# Mutations in a minibinder against a Variovorax OmpA-like domain

The target is an OmpA-like domain-containing protein from Variovorax.

Target sequence: MLVTYQLPCASMSTYESAGAQFDFERHAVALDAESRTRVAATVDLARTWCGFMVAIVSGHADPSEATSPGGLMELSVTRAAYVSQLLESFGMPRKRIYQEGKGAAQPSFQWSGRVEVDLKAEGRGKEGCSGFRVED

Starting binder sequence: DDQIEAFLASLPEDFEFTDDNADEVIDYIADFFGIDPDDIFVIDEGDEVGLLFKAIDPDSGDAYYVLLLFRDGRLVFLFIQPAGGRRRRRR

Predicted complex (target, then binder):
């Protein structure tokens, strides 16, 4: 559930949000070509948004992918870093990418080995907006 | 929700985020939400600064993300979103 607050001293802005999920093969730390294309599409979507933007990148492991909580955490961190590097390679500025690993703490029904990318933006509408910038 | 309302009510009328007071503001936020100031993610774009962090809802025990956006030093936008990782049972 998203909650936003209107603040008394500010120009009011629209709020924008989108999510994507990228599944990993068992033990994998890289995505296939179709998934990498979807990561690129996620960056392309972010380019259409006006205003301030951040990407929250959450890595996850399936409980079956390691025998220790430390191993699950390490795998999840590695996956988050991999997707964050892809986002950057497709043009998302590194300083807009927040990444973390969650180990196996947030399971899915069948398979938990995944990265979730959550885009959050303060939008000002499309007219006259600056959007996020790809830094040279 | 109640934690965010309390935070907003605690702010002085002239609350600003500037180069001169950034550390004080970050420390204030960290103290209010009970988090390590080093865990606040700073997105500095000159005239816009974002502060992103995780907090725990004291009533539910659920984690949530908070993004504060400052423009020209003024807080102009705030959102929250569940971060997952529940769980305290509420009684």
């Amino acid at each position: 559930m998203l909650v936003t607050y209107q603040l008394p001293c500010a120009s009011m802005s629209t709020y924008e949000s989108a999510g994507a999920q990228f599944d990993f093969e068992r033990h994998a730390v890289a995505l296939d070509a179709e998934s990498r294309t979807r990561v690129a599409a996620t960056v392309d979507l972010a380019r259409t948004w006006c205003g301030f933007m951040v990407a929250i990148v959450s890595g996850h492991a399936d409980p079956s992918e390691a025998t220790s909580p430390g191993g699950l955490m390490e795998l999840s961190v590695t996956r988050a870093a991999y997707v964050s590097q892809l986002l950057e390679s497709f043009g998302m500025p590194r300083k807009r990418i927040y990444q973390e690993g969650k180990g196996a703490a947030q399971p899915s029904f069948q398979w938990s080995g995944r990265v979730e990318v959550d885009l959050k933006a303060e939008g000002r509408g499309k007219e006259g907006c600056s959007g996020f910038r790809v830094e040279d | 929700d109640d934690q965010i309302e309390a935070f907003l009510a605690s702010l002085p009328e002239d609350f600003e985020f500037t180069d001169d007071n950034a550390d004080e503001v970050i420390d204030y936020i960290a103290d209010f939400f009970g988090i390590d100031p080093d865990d606040i993610f700073v997105i500095d774009e000159g005239d816009e600064v974002g502060l992103l962090f995780k907090a725990i809802d004291p009533d539910s025990g659920d984690a949530y993300y908070v993004l504060l956006l400052f423009r020209d030093g003024r807080l102009v936008f705030l959102f929250i979103q569940p971060a997952g990782g529940r769980r305290r049972r509420r009684r």

All structures and outcomes described here are computed predictions, and none rests on a binding measurement.

## 1. Leu8 to Phe, Tyr65 to Leu, Arg71 to Phe and Gly84 to Phe

Mutating binder Leu8 to Phe, Tyr65 to Leu, Arg71 to Phe and Gly84 to Phe is disfavored by the calculation, so the starting design remains the running best. In that design, Leu8 rests against target Tyr5 and Leu7, Tyr65 hydrogen-bonds to target Glu100 and Lys102, Arg71 forms a salt bridge with target Glu122, and Gly84 grazes target Gln106. The candidate has no reliably predicted placement. Removing polar partners of charged target residues may contribute, but no single mutation can be blamed.

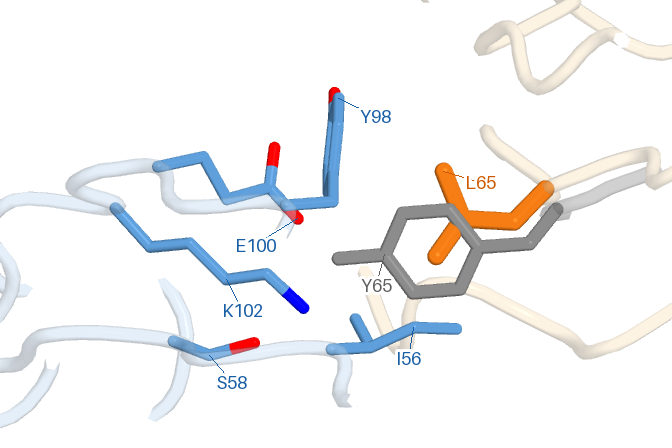
Binder Tyr65 to Leu, with the old side chain in gray, the new one in orange, and target residues including Ile56, Glu100 and Lys102 in blue. Only one of the repeated predictions is pictured each time, with dashes for its possible hydrogen bonds; the discussion ignores those that don't recur across predictions.

## 2. Phe41 to Leu, Tyr65 to Asp, Phe77 to Glu and Ala83 to Arg

The calculation strongly disfavors combining Phe41 to Leu, Tyr65 to Asp, Phe77 to Glu and Ala83 to Arg. Originally, binder Phe41 lies against target Ile97 and Tyr98, Phe77 meets target Thr4, Tyr15 and Glu122, and the Ala83 backbone hydrogen-bonds to target Lys102 and Gln106. The new carboxylates at 65 and 77 could repel target Glu100 and Glu122, although the modelled complex is too uncertain to show this.

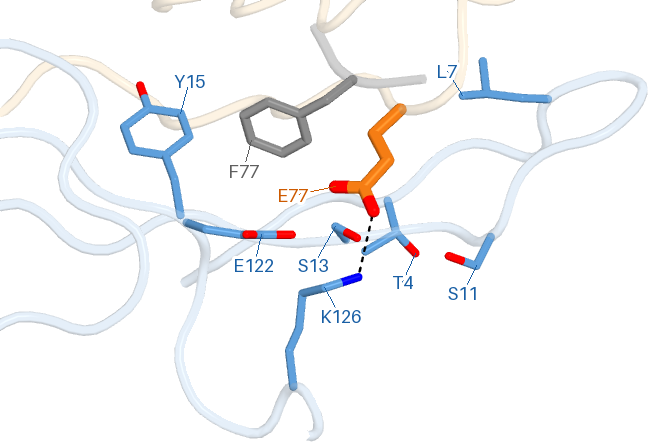
Binder Phe77 to Glu, with target Thr4, Tyr15 and Glu122.

## 3. Glu45 to Asp

Glu45 to Asp leaves the prediction essentially unchanged and is not kept. Binder Glu45 forms salt bridges with target Lys95 and Arg96, whereas the shorter Asp pairs with target Arg96 and Arg133. This basic patch appears to accommodate either length of acidic side chain.

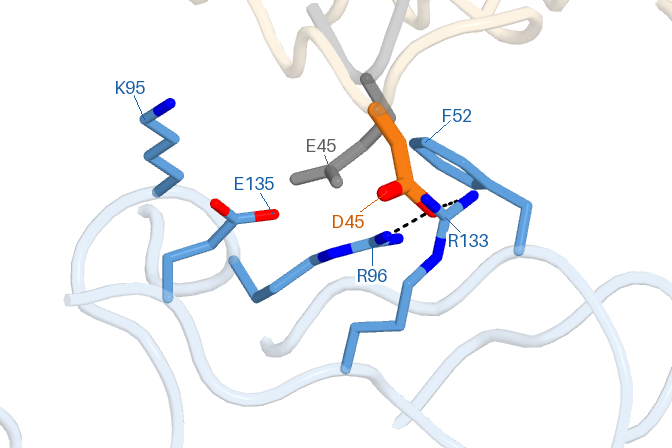
Binder Glu45 to Asp, with target Lys95, Arg96 and Arg133.

## 4. Phe77 to Tyr

Phe77 to Tyr is neither favored nor disfavored, and the binder keeps Phe. The new ring still lies against target Thr4 and Tyr15, loses contact with target Glu122, and hydrogen-bonds to the backbone of target Ser13. The added bond may only repay the cost of taking a hydroxyl out of water.

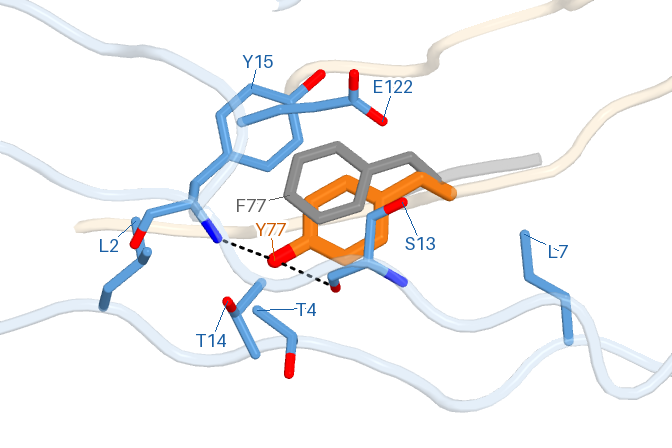
Binder Phe77 to Tyr, with target Thr4, Ser13, Tyr15 and Glu122.

## 5. Val49 to Ala

With Val49 to Ala, the candidate is level with the running best and does not replace it. Binder Val49, on the second strand, only brushes target Phe52, and Ala has no persistent target contact. Losses elsewhere, including the salt bridge from binder Glu45 to target Lys95, carry no evident cost.

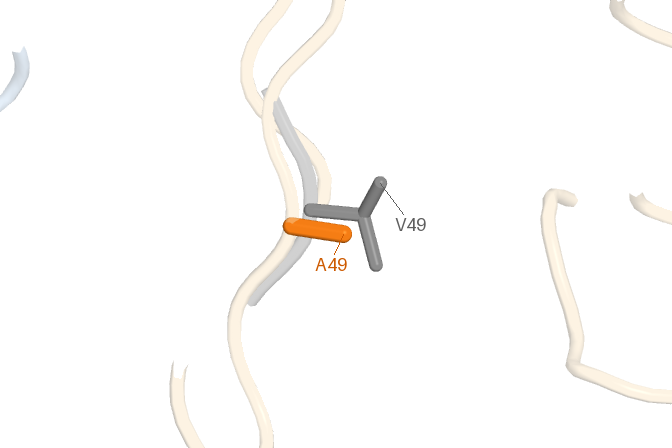
Binder Val49 to Ala, with no target residue near enough to draw.

## 6. Tyr65 to His

Tyr65 to His is disfavored by the calculation. From the binder's third strand, Tyr65 covers target Ile56 and hydrogen-bonds to target Glu100 and Lys102. His keeps the Glu100 bond and leans on target Tyr98, but loses Ile56 and Lys102. The longer phenol side chain seems better able to serve the hydrophobic surface and the charged pair at once.

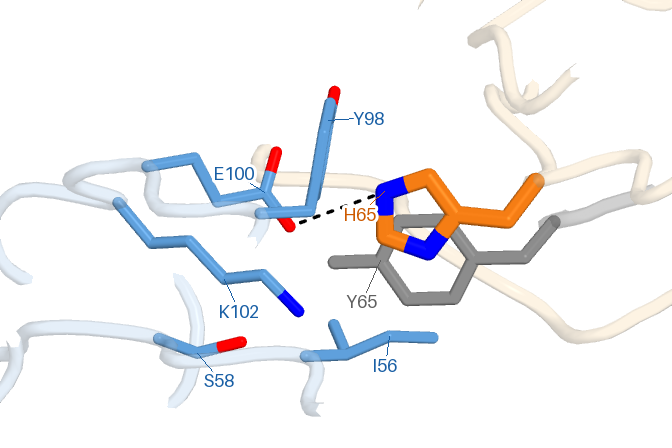
Binder Tyr65 to His, with target Ile56, Tyr98, Glu100 and Lys102.

## 7. Phe77 to Asn

The calculation is indifferent to Phe77 to Asn, which is not adopted. This residue of the binder's fourth strand gives up its ring contacts with target Thr4, Tyr15 and Glu122 for a hydrogen bond to Glu122. The amide may compensate for the lost packing, and an aromatic ring appears dispensable here.

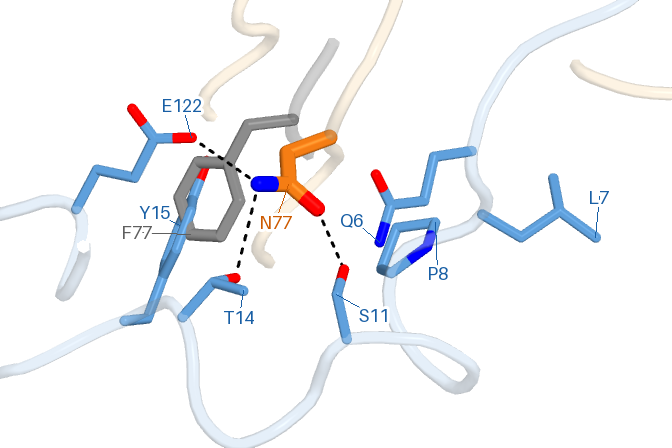
Binder Phe77 to Asn, with target Leu7, Tyr15 and Glu122.

## 8. Val49 to Phe

Val49 to Phe makes no appreciable difference, so Val stays. The larger binder side chain loses the marginal contact with target Phe52 and finds no lasting replacement. Since Ala is also neutral, position 49 probably contributes little to the interface.

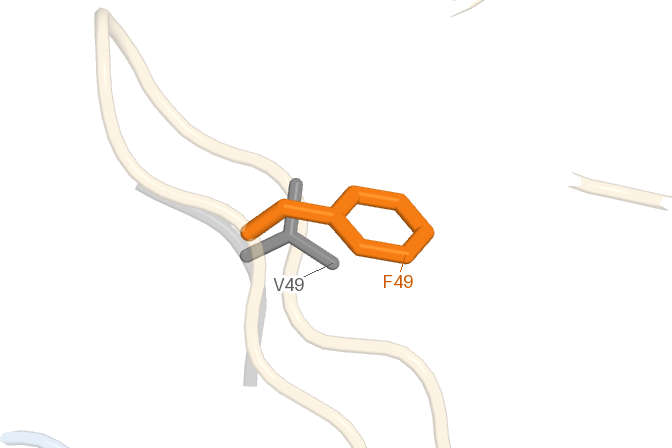
Binder Val49 to Phe, with no target residue within drawing range.

## 9. Leu52 to Ala

Leu52 to Ala is strongly disfavored by the calculation. Leu52 projects from the binder's second strand onto target Ile56 and Tyr98, and with Ala no dependable binding arrangement emerges. A methyl group probably cannot cover this hydrophobic patch on the target's sheet. The size of the effect from one mutation suggests that Leu52 anchors the interface.

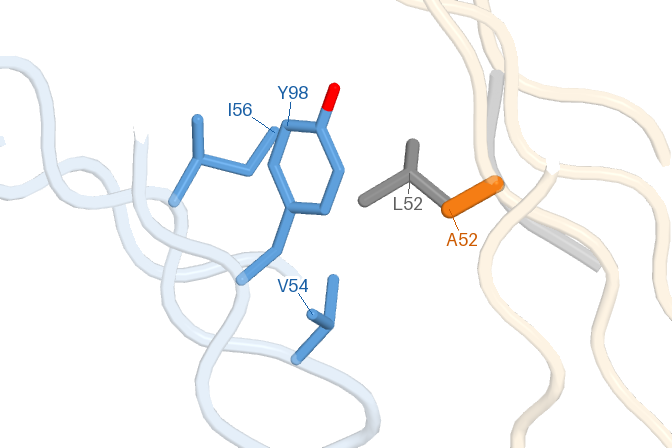
Binder Leu52 to Ala, with target Val54, Ile56 and Tyr98.

## 10. Arg71 to Lys

Arg71 to Lys comes out about even, leaving the starting design as the running best. Both binder residues form a salt bridge with target Glu122 while sitting near the positive target Arg124, and Lys also approaches target Lys126. The charge seems to matter more than the group that carries it.

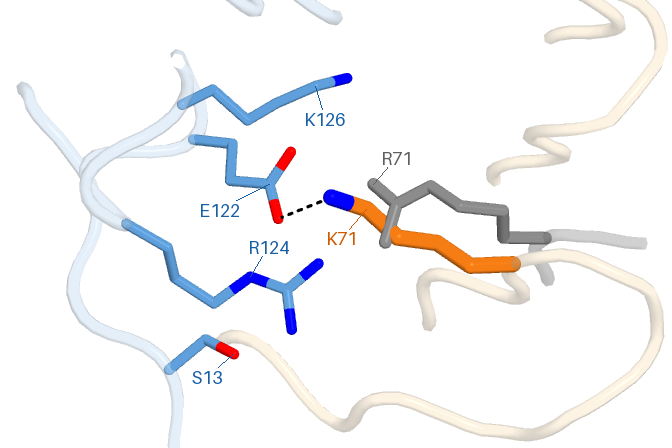
Binder Arg71 to Lys, with target Glu122, Arg124 and Lys126.

## 11. Leu67 to Phe

Leu67 to Phe is favored by the calculation, and this candidate becomes the running best. On the binder's third strand, Leu67 touches target Phe52, whereas Phe67 settles against target Val54. The broader ring plausibly extends hydrophobic coverage of the target strand that binder Leu52 meets at Ile56.

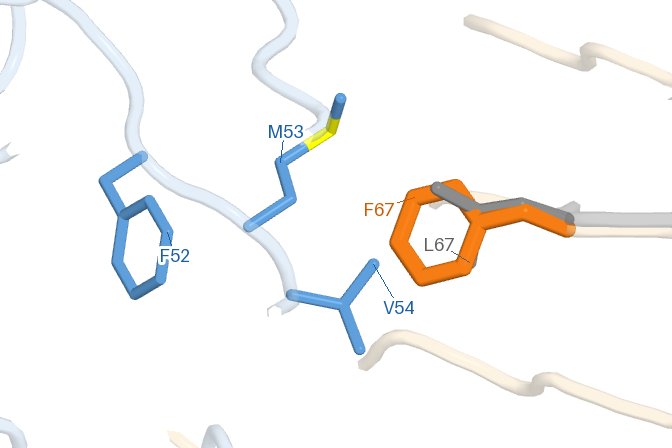
Binder Leu67 to Phe, with target Phe52, Met53 and Val54.

## 12. Asp1 to Phe, Asp47 to Asn, Phe67 to Leu and Phe77 to Tyr

Together, Asp1 to Phe, Asp47 to Asn, Phe67 to Leu and Phe77 to Tyr are strongly disfavored. The binder shifts on the target: position 67 moves from target Val54 to Met53, and position 77 exchanges target Glu122 for Met53. Neutral Asn47 loses the salt bridge to target Arg133, while Phe1 only skims target Val3 and Tyr5. Undoing the favored Phe67 probably explains part of the decline, but the individual contributions cannot be separated.

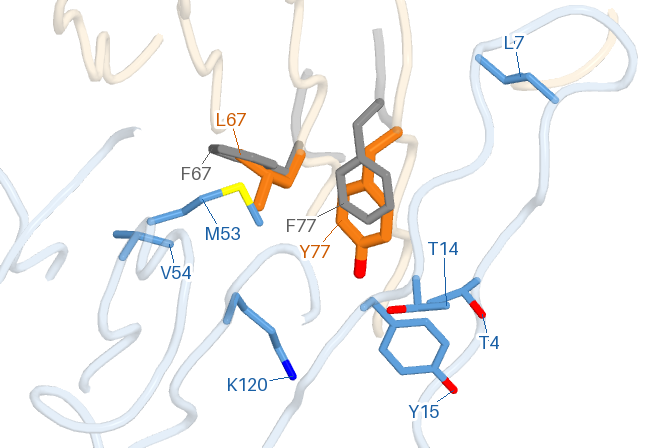
Binder Phe77 to Tyr and Phe67 to Leu, with target Tyr15, Met53 and Val54.

## 13. Glu45 to Asp alongside Phe67

Glu45 to Asp, now made in the binder carrying Phe67, is again neutral and is not retained. Asp keeps the salt bridge to target Arg96, loses that to target Arg133 and comes near the negative target Glu135. Binder Glu48 gains a salt bridge with Arg96, so the rearranged charges may roughly balance.

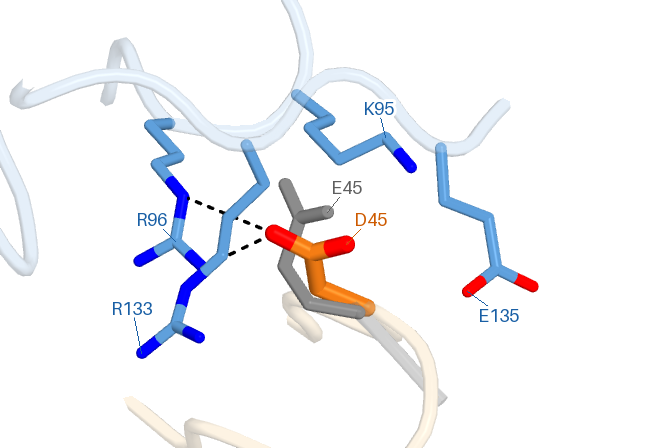
Binder Glu45 to Asp, with target Arg96, Arg133 and Glu135.

## 14. Asp2 to Pro, Glu45 to Asp, Ala83 to Ser and Gly85 to Asp

The calculation favors the combination of Asp2 to Pro, Glu45 to Asp, Ala83 to Ser and Gly85 to Asp, and all four pass into the running best. Where binder Gly85 scarcely reaches target Gln106, Asp85 hydrogen-bonds to it and forms a salt bridge with target Lys102, despite the nearby target Glu100. In the same binder loop, Ser83 preserves the backbone bonds to Lys102 and Gln106.

Binder Asp45 maintains the pairing with target Arg96 and Arg133, and position 2 has no regular target contact before or after. Asp85 is a plausible contributor, particularly as Glu45 to Asp is neutral alone, but no candidate isolates it.

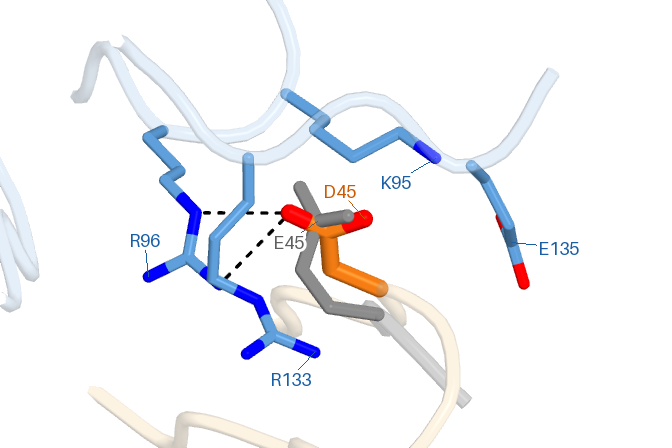
Binder Glu45 to Asp, with target Lys95, Arg96, Arg133 and Glu135.

## 15. Ile4 to Met, Leu52 to Tyr, Phe67 to Tyr and Leu78 to Asp

The candidate with Ile4 to Met, Leu52 to Tyr, Phe67 to Tyr and Leu78 to Asp is heavily disfavored by the calculation. In the running best, binder Ile4 and Leu78 lie against target Tyr5, Leu52 against target Ile56 and Tyr98, and Phe67 against target Met53 and Val54. Added bulk, hydroxyls and a charge may suit these largely nonpolar contacts poorly. The mutated binder cannot be placed with confidence, so the cause remains open.

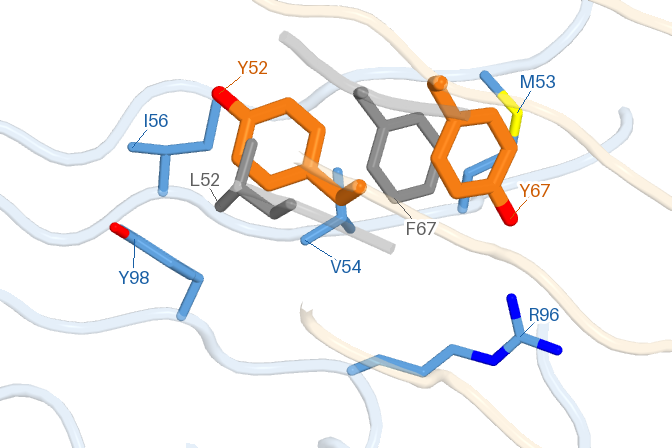
Binder Leu52 to Tyr and Phe67 to Tyr, with target Met53, Val54, Ile56 and Tyr98.

## 16. Asp1 to Val

Asp1 to Val, at the binder's amino terminus, is disfavored. The Asp1 backbone hydrogen-bonds to target Tyr5, whereas Val makes no sustained contact. Binder Leu8 also parts from target Leu7, and binder Arg74 loses its bond to the backbone of target Cys9. Because Val has the same backbone groups, the effect may be indirect, through the positioning of the terminus.

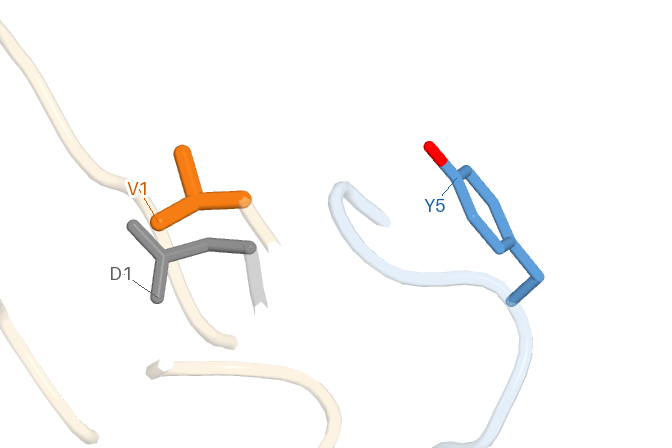
Binder Asp1 to Val, with target Tyr5.

## 17. Ile80 to Glu

The calculation shows no preference for or against Ile80 to Glu, and Ile stays. Either residue pairs the binder's fourth strand with the backbone of target Val3 and lies against target Val3 and Tyr5. Glu adds a hydrogen bond to Tyr5. Its methylene groups may stand in for Ile while the backbone pairing holds.

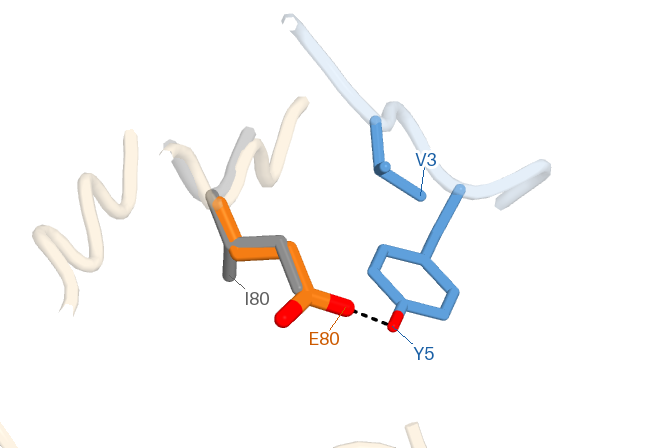
Binder Ile80 to Glu, with target Val3 and Tyr5.

## 18. Asp44 to Glu

Asp44 to Glu is favored by the calculation and joins the running best. On the binder's first strand, both residues make the same backbone hydrogen bond to target Lys95. Elsewhere, binder Phe77 trades target Thr4 for Glu122, while binder Leu8 loses its packing with target Leu7 and binder Arg74 its bond to target Cys9. These contacts do not explain the gain.

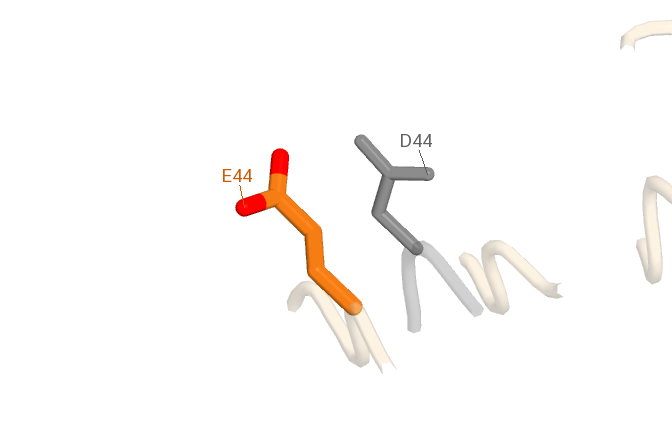
Binder Asp44 to Glu, with no target residue close enough to appear.

## 19. Lys54 to His

The calculation disfavors Lys54 to His, so Lys is retained. From the binder's second strand, Lys54 forms a salt bridge with target Glu100, which the shorter, mostly uncharged His hardly reaches. The bridge from binder Asp85 to target Lys102 also disappears, and a new hydrogen bond from binder Tyr65 to target Ser58 does not make up the difference. Lys54 may help balance this cluster of charges.

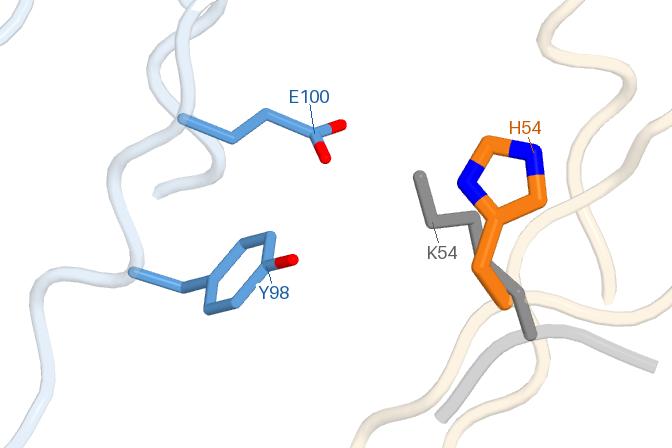
Binder Lys54 to His, with target Tyr98 and Glu100.

## The final design and what the predictions favor

Candidate 18 is the overall best and is strongly favored over the starting design. It carries Asp2 to Pro, Asp44 to Glu, Glu45 to Asp, Leu67 to Phe, Ala83 to Ser and Gly85 to Asp.

Final binder sequence: DPQIEAFLASLPEDFEFTDDNADEVIDYIADFFGIDPDDIFVIEDGDEVGLLFKAIDPDSGDAYYVFLLFRDGRLVFLFIQPSGDRRRRRR

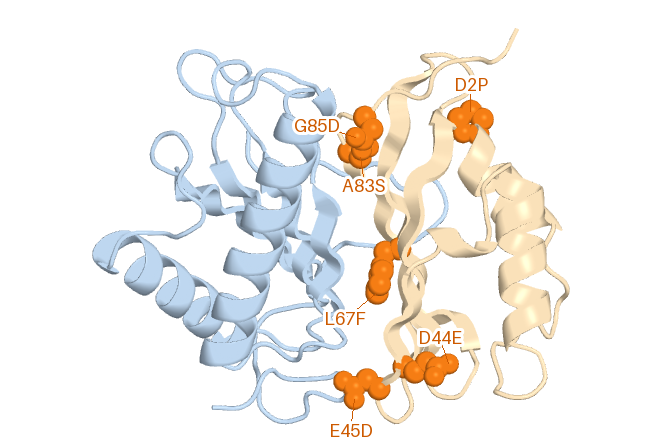
The final complex, with the target in pale blue, the binder in pale orange and side chains that differ from the start as orange spheres.

The predictions favor a binder that covers the target's strands with sizeable hydrophobic side chains: Leu52 on target Ile56 and Tyr98, and Phe67 on target Met53 and Val54. Binder Phe41 extends this surface over target Ile97 and Tyr98, although it is never mutated alone. Beside this core, binder Tyr65 and Lys54 are each preferred to His, apparently because Tyr reaches both target Glu100 and Lys102 and Lys offsets the charge of Glu100.

Around the edge, the favored design matches charges. It places an acid at binder position 45, either Asp or Glu, by target Arg96, and a base at 71, either Arg or Lys, by target Glu122. Binder Asp85 pairs with target Lys102, but is supported only as part of a group. Glu is preferred to Asp at binder position 44, and Asp to Val at position 1, for less clear reasons. Positions 49, 77 and 80 tolerate the single mutations tried.

The predictions argue against truncating binder Leu52, putting His at 54 or 65, and making several core hydrophobic contacts more polar at once.